# What does a NIPSNAP family protein ask of a nanobody?

The nanobody covers a mostly helical surface, where hydrophobic side chains lie among arginines, and reaches an adjoining loop and strand. This surface belongs to a NIPSNAP family protein from the Terrabacteria group.

Target: MVYLVDSILVDPADASRYLELLETIYVPGAAKRGLTLVACWHTPEDLGEDVTVTAIWSFSDFAEWNEIRRKAVLDPAWHEWVEQATPLRKGGTRRFYYPASFSPLR

Starting nanobody: QVQLVESGGGLVQAGGSLRLSCAASGFPLGGYNTYWYRQAPGKEREWVAAILSFGLLTEYADSVKGRFTISRDNAKNTVYLQMNSLKPEDTAVYYCYVDVSLWYWGQGTQVTVSA

Predicted starting complex, target first:
Amino acid sequence: MVYLVDSILVDPADASRYLELLETIYVPGAAKRGLTLVACWHTPEDLGEDVTVTAIWSFSDFAEWNEIRRKAVLDPAWHEWVEQATPLRKGGTRRFYYPASFSPLR
Amino acid sequence: QVQLVESGGGLVQAGGSLRLSCAASGFPLGGYNTYWYRQAPGKEREWVAAILSFGLLTEYADSVKGRFTISRDNAKNTVYLQMNSLKPEDTAVYYCYVDVSLWYWGQGTQVTVSA
Repeated sequence: MVYLVDSILVDPADASRYLELLETIYVPGAAKRGLTLVACWHTPEDLGEDVTVTAIWSFSDFAEWNEIRRKAVLDPAWHEWVEQATPLRKGGTRRFYYPASFSPLR
Repeated sequence: QVQLVESGGGLVQAGGSLRLSCAASGFPLGGYNTYWYRQAPGKEREWVAAILSFGLLTEYADSVKGRFTISRDNAKNTVYLQMNSLKPEDTAVYYCYVDVSLWYWGQGTQVTVSA
């Protein structure tokens, strides 16, 4: 099992919109492509700093990941996500993880 | 500092060819997926081609399949779009986009295809 962690910075004023786009566009499209949502969290909006939105996904291996990405690029909804979400991002990372043997999620 | 710069646009007669470049600085393109989009006057931006960093996978929109080829030169940190058999309907501003760590658009390069 491979895990993918997105950590995205947005202005506090944009956090609700970004989460709405995730919920309505990205999450349904990701499920259709075989990308499993494990968790989606965000930092508190009222700390006087940018909000970090963290999404954790899973898939079986990198062969599956390549197929998930091929399906994404062929999906008009994914391109709509790109167009609407990109202007809201101030920064972020996307990283792949393997679970440690003691992790509850393996 | 991350930058994406498109170049290689211009005026060309129908049936002609152009090669667009998307040069990156501040990060290596080889670690990221790169996409070409285009926007014609009065229309929404549409996806054209993609090169995916895992497994050298390439994909194309139906309207350009067989005519356009996306490629990457990691030594030059540049993605290319070879456009052959150009049609007037290919007239647009062409943008590159990178989606992995810092999602960036380039400024765009104009392609005009005359009849």

None of these binders was made or assayed; structures and outcomes alike are computed. Each design mutates the template, meaning the best nanobody so far, and its mutations carry forward only where stated. Numbering is sequential along each chain and follows no antibody scheme.

## Design 1

For target binding, is p.Tyr35Asn + p.Tyr97His an upgrade or a downgrade?

Prediction: A large downgrade, with no reliable binding pose. In the template, Tyr35 of CDR1 hydrogen-bonds to target Arg69 and rests against Val73 and Trp78, while Tyr97 of CDR3 covers target Val82 and Thr86. Smaller polar replacements probably leave these patches uncovered.

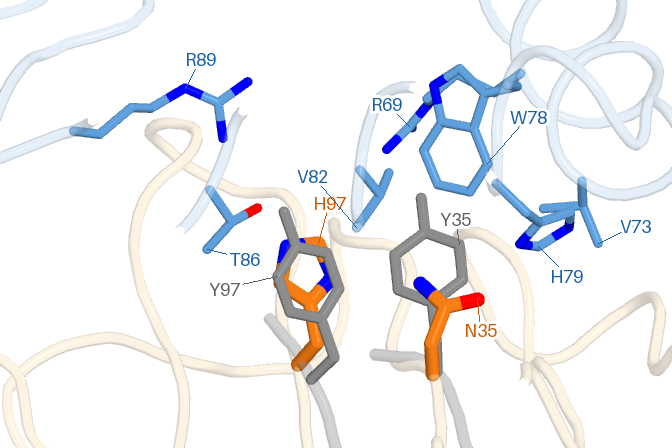
The p.Tyr97His + p.Tyr35Asn sites (old side chains gray, new orange), with target residues including Arg69, Val73 and Val82 in blue. Throughout, dashed lines are the polar contacts of just the one model drawn; the text goes by what most predictions agree on, which may be fewer bonds.

## Design 2

True or false: p.Ala50Lys + p.Phe54Ile + p.Glu59Asp strengthens binding.

Prediction: False; binding gets much weaker, and the pose is uncertain. In CDR2, Ala50 and Glu59 both touch target Val73, while Phe54 has no steady partner. A long, charged lysine may fit poorly against that valine, though its effect is not isolated.

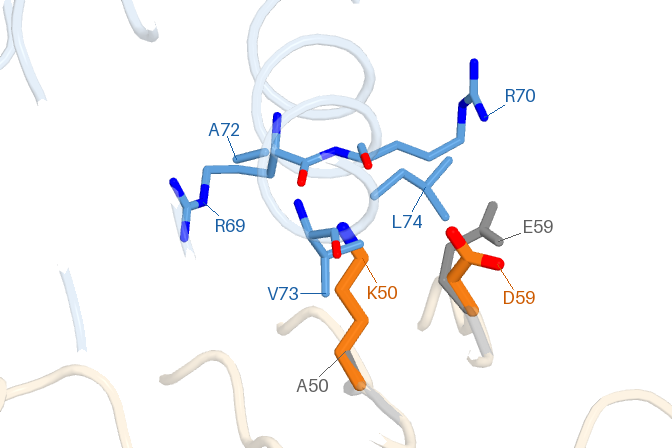
The p.Glu59Asp + p.Ala50Lys sites, overlaid on the template's pose, with target Arg70, Val73 and Leu74.

## Design 3

If we swap in p.Tyr35Glu + p.Gly55Asp + p.Trp103Ile, does the binder hold on differently?

Prediction: Yes, it loses hold badly and cannot be placed with confidence. Two interface rings disappear: Tyr35, and Trp103, which lies against target Ile8, Arg89 and Gly92. Glutamate probably suits Tyr35's hydrophobic surroundings poorly.

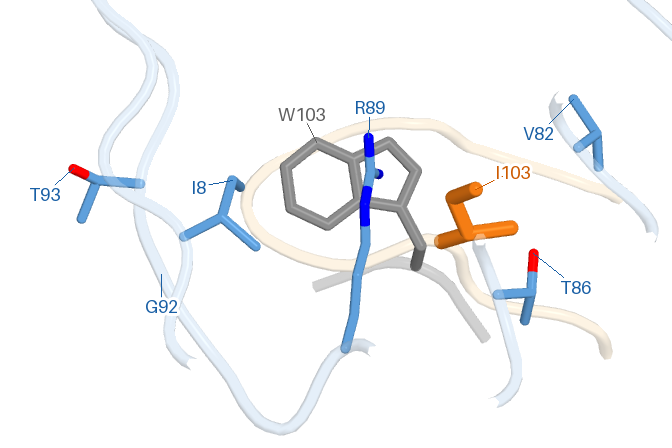
The p.Trp103Ile site with target Ile8, Arg89 and Gly92.

## Design 4

My colleague thinks p.Leu57Phe + p.Ser101Phe binds more poorly than the template. Is that so?

Prediction: Yes, binding weakens. Phe57 only grazes target Arg70, where leucine sat snugly, and binder Glu59 loses its packing there too. Phe101 finds no steady partner, so the added bulk seems to buy little.

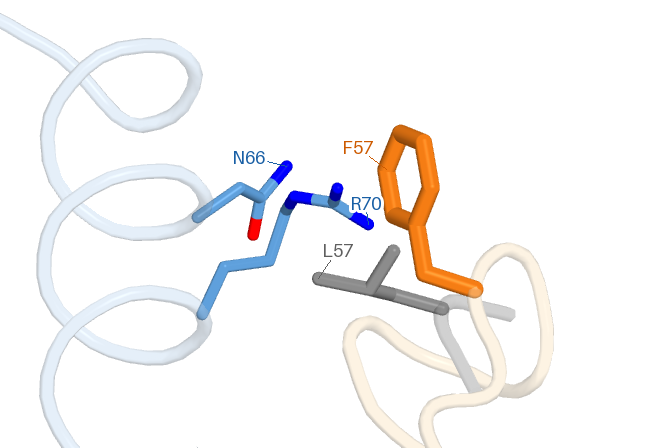
The p.Leu57Phe site with target Asn66 and Arg70.

## Design 5

If we make p.Asn33Asp + p.Trp103Ser, do we lose affinity?

Prediction: No, we gain a great deal, and this becomes the template. Asp33 turns a glancing contact with target Arg69 into a salt bridge. Ser103 gives up target Ile8 but hydrogen-bonds to Arg89. Removing the bulky ring may let CDR3 settle closer, since Ser101 now pairs backbone to backbone with target Gly92. Either mutation could drive the gain.

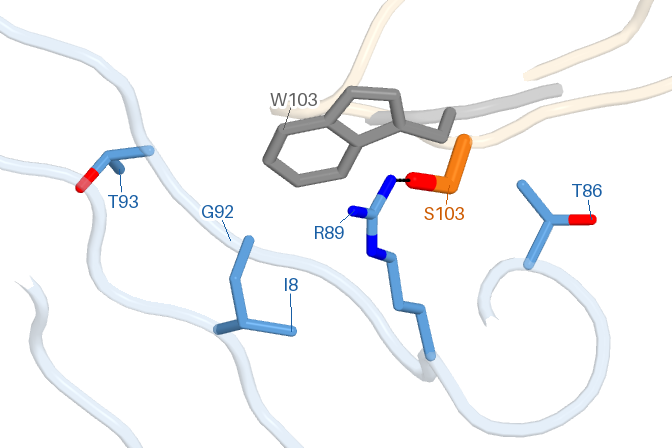
The p.Trp103Ser site with target Ile8, Thr86 and Arg89.

## Design 6

Is p.Asp33Asn + p.Leu57Ile + p.Ser103Trp an upgrade or a downgrade?

Prediction: A downgrade. The two reversions remove the salt bridge to target Arg69 and the hydrogen bond to Arg89, supporting their value. Ile57 also makes only light contact with target Arg70.

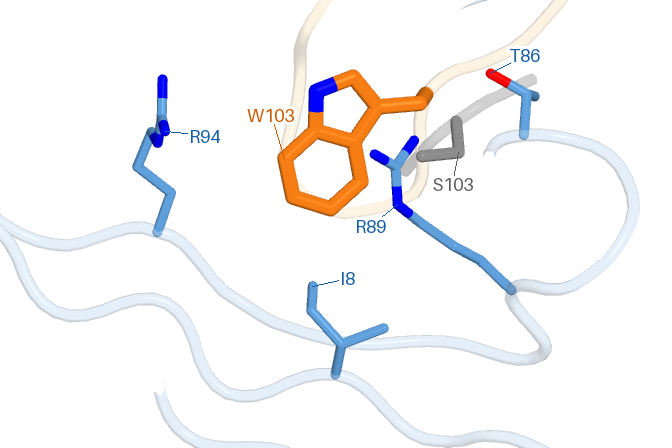
The p.Ser103Trp site with target Ile8, Arg89 and Arg94.

## Design 7

True or false: p.Glu59Asn + p.Ser101Arg + p.Ser103Asn strengthens binding.

Prediction: False; binding weakens sharply. Neutral Asn59 loses the salt bridge to target Arg70, Arg101 the backbone pairing with target Gly92, and Asn103 the hydrogen bond to target Arg89. A more positive binder may also suit this arginine-rich surface less well.

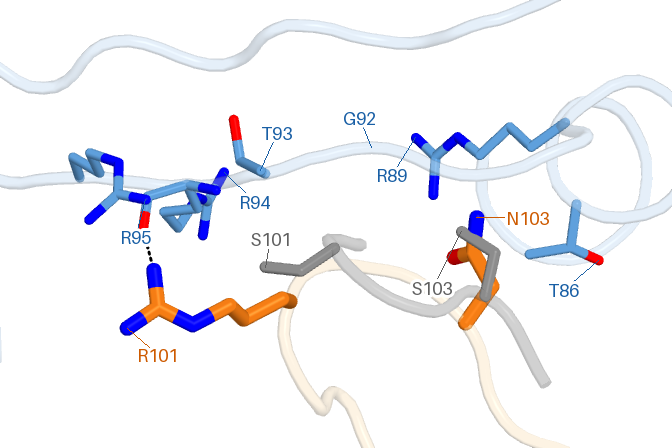
The p.Ser101Arg + p.Ser103Asn sites with target Arg89, Gly92 and Arg94.

## Design 8

With p.Asp33Ile + p.Ser53Trp + p.Val100Pro, does the binder's grip change?

Prediction: Yes, it loosens greatly, leaving no dependable pose. Isoleucine cannot replace Asp33's salt bridge to target Arg69. Proline may also distort CDR3 where Val100 leaned on target Arg94.

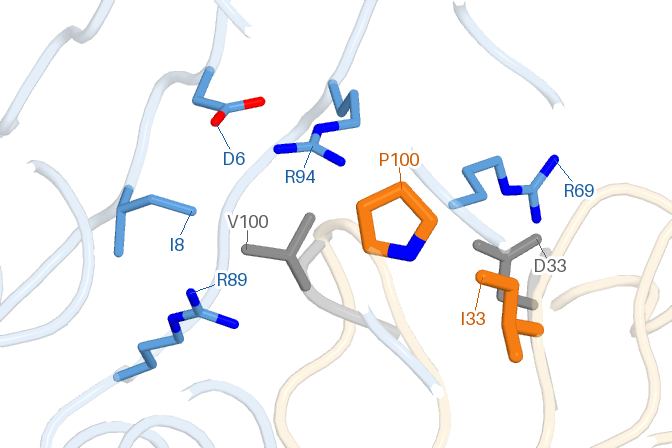
The p.Val100Pro + p.Asp33Ile sites with target Arg69 and Arg94.

## Design 9

Does p.Tyr35Trp + p.Leu57Thr + p.Glu59Trp bind more poorly, as my colleague suspects?

Prediction: Yes, far more poorly, with no convincing pose. Tyr35's hydroxyl and Glu59's charge, which engaged target Arg69 and Arg70 respectively, are gone. Two tryptophans may also crowd the helix.

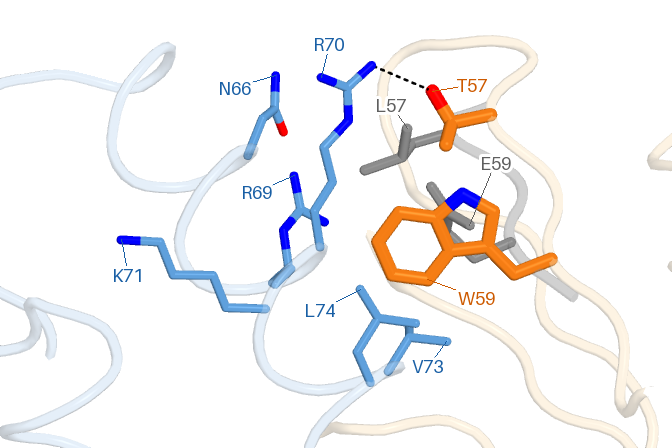
The p.Glu59Trp + p.Leu57Thr sites with target Arg70, Val73 and Leu74.

## Design 10

Does p.Asp33Gln + p.Tyr97Ile + p.Val100Gly cost us affinity?

Prediction: Yes, affinity falls. Gln33 touches target Arg69 without pairing charges, and Ile97 scarcely reaches target Val82, which tyrosine covered. A new backbone hydrogen bond from Gly100 to target Arg89 apparently cannot compensate.

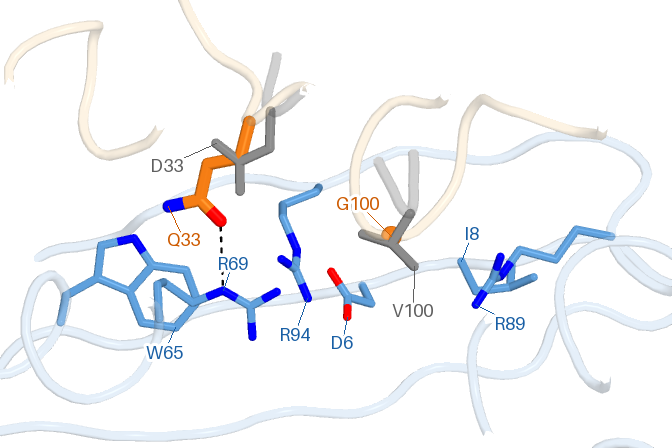
The p.Val100Gly + p.Asp33Gln sites with target Arg69, Arg89 and Arg94.

## Design 11

Would p.Asp33Gln + p.Leu57Ile + p.Ser103Ala upgrade or downgrade binding?

Prediction: A large downgrade. Contacts fade at three target arginines: Arg69 loses its salt bridge to binder position 33, Arg70 its close packing with 57, and Arg89 its hydrogen bond to 103. Ser101's backbone pairing with target Gly92 also goes.

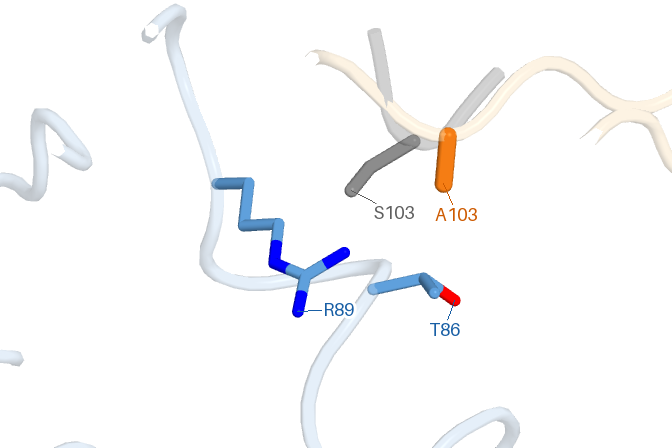
The p.Ser103Ala site with target Thr86 and Arg89.

## Design 12

True or false: p.Tyr35Gln + p.Ser53Val + p.Ser103Phe improves binding.

Prediction: False; binding is much weaker. Gln35 keeps target Trp78 but loses Val73 and Arg69, suggesting that a flexible amide cannot replace the ring. Phe103 lies against target Arg89 without serine's hydrogen bond.

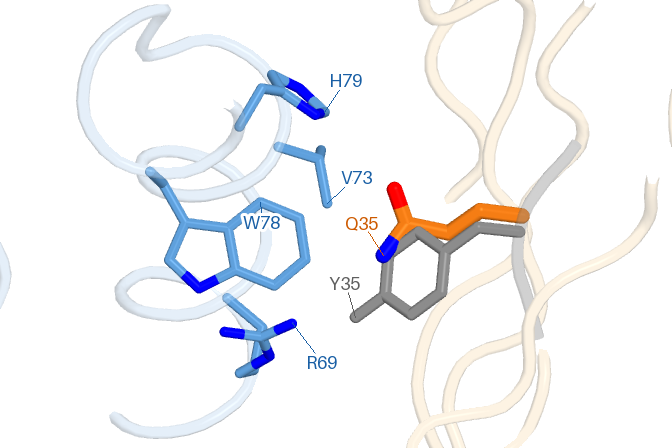
The p.Tyr35Gln site with target Arg69, Val73 and Trp78.

## Design 13

If we swap in p.Glu59Tyr + p.Asp99Ser, does the hold change?

Prediction: Yes, it loosens. Removing both acids costs salt bridges to target Arg70 and Arg94. Tyr59 spreads over target Arg70, Val73 and Leu74, but that packing seems insufficient in exchange.

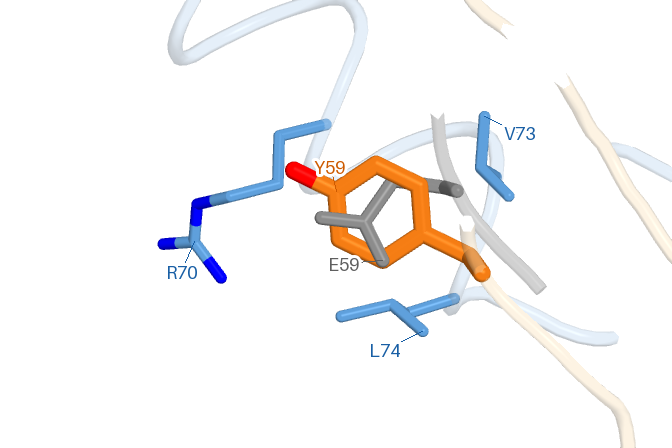
The p.Glu59Tyr site with target Arg70, Val73 and Leu74.

## Design 14

My colleague expects p.Ser101Ala + p.Leu102Val + p.Ser103Gly to bind more poorly. Do you agree?

Prediction: No, it binds more strongly and becomes the template. Leu102 had no steady partner, whereas Val102 meets target Arg89 and Gly91 and hydrogen-bonds to that arginine through its backbone. The serines' hydrogen bonds are lost, so the smaller residues may help collectively by reseating CDR3.

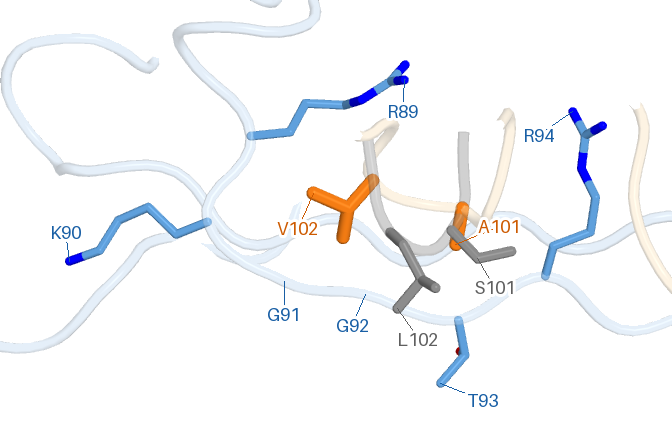
The p.Ser101Ala + p.Leu102Val sites with target Arg89, Gly91 and Thr93.

## Design 15

If we make p.Pro28Thr + p.Thr34Ser + p.Phe54Gly, do we lose affinity?

Prediction: No, affinity is about the same, and the template stays. Binder positions 28 and 34 make no lasting target contact before or after. Phe54's packing against target Asn66 disappears, so it seems dispensable or offset by nearby shifts.

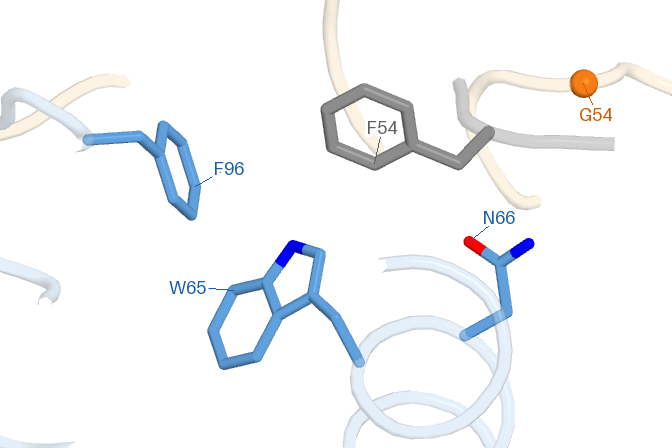
The p.Phe54Gly site with target Trp65, Asn66 and Phe96.

## Design 16

Is p.Pro28Ile + p.Gly55Thr + p.Val100Thr an upgrade or a downgrade?

Prediction: An upgrade, and the new template. Thr55 supplies a side chain that reaches target Asn66, Thr100 brushes target Arg94, and Ile28 has no steady partner. Binder Tyr35 and Asp99 lose polar links to target Arg69, however, so the contacts only partly explain the gain.

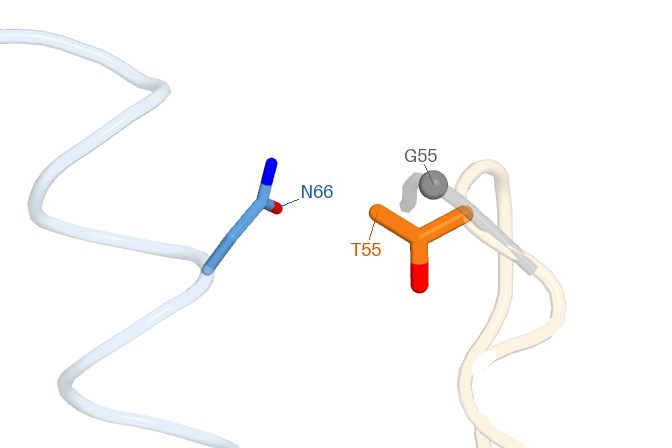
The p.Gly55Thr site with target Asn66.

## Design 17

True or false: p.Leu52Pro + p.Leu57Val + p.Glu59Asp strengthens binding.

Prediction: False; binding drops steeply. Pro52 loses leucine's contacts with target Arg69 and Arg70, and Val57 hardly reaches the latter. Asp59 gains a salt bridge to target Arg70 but leaves Val73 and Leu74. One charge pair apparently cannot replace so much packing.

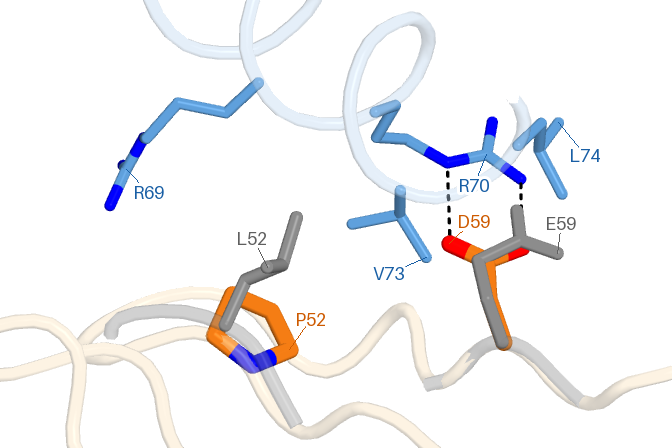
The p.Glu59Asp + p.Leu52Pro sites with target Arg69, Arg70, Val73 and Leu74.

## Design 18

Is my colleague correct that p.Phe54Trp + p.Tyr97Asp + p.Val102Pro binds more poorly?

Prediction: Yes, far more poorly, with no trustworthy pose. Asp97 puts a charge where a ring covered target Val82. Proline may also disturb the backbone shape that lets Val102 bond to target Arg89.

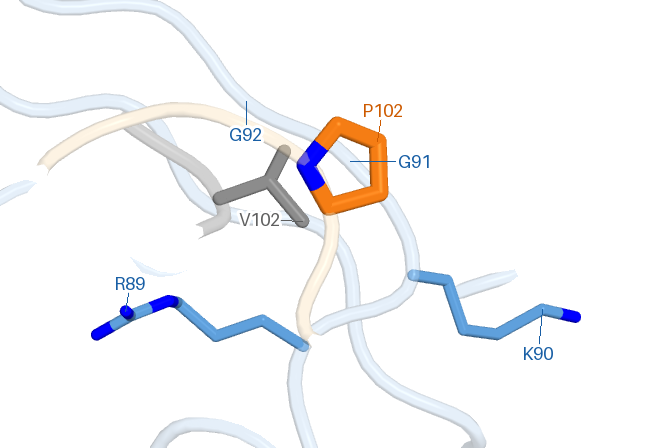
The p.Val102Pro site with target Arg89 and Gly91.

## Which design comes out best?

Design 16, which also carries the changes accumulated through designs 5 and 14, is predicted to bind far better than the starting nanobody.

Final sequence: QVQLVESGGGLVQAGGSLRLSCAASGFILGGYDTYWYRQAPGKEREWVAAILSFTLLTEYADSVKGRFTISRDNAKNTVYLQMNSLKPEDTAVYYCYVDTAVGYWGQGTQVTVSA

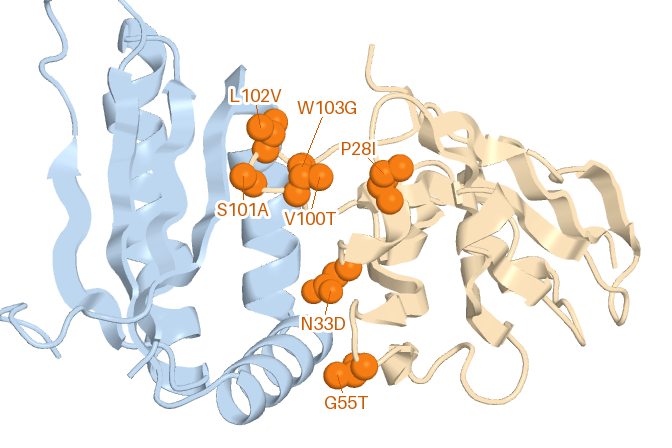
The final complex, with the target pale blue, the binder pale orange and side chains that differ from the start as orange spheres.

## What does this target want from a binder?

The predictions favor aromatic cover for the helices, with binder Tyr35 on target Val73 and His79, and binder Tyr97 on target Val82 and Thr86. Framework Tyr37, Arg45, Trp47 and Trp105 add contacts but are never varied.

Around the target's arginines, they favor both acids and packing: binder Asp33 for Arg69, binder Asp99 for Arg94, and leucines at 52 and 57 along Arg70. Nearby, binder Glu59 reaches target Val73 and Leu74, and binder Thr55 meets target Asn66. Compact residues at binder positions 101 to 103 appear to suit the target's loop and strand.

The predictions argue against replacing the two tyrosines, removing the acids, shortening those leucines, adding bulk at 101 or 103, or placing proline at 52, 100 or 102. Every design changes several residues together, so each of these preferences remains an inference.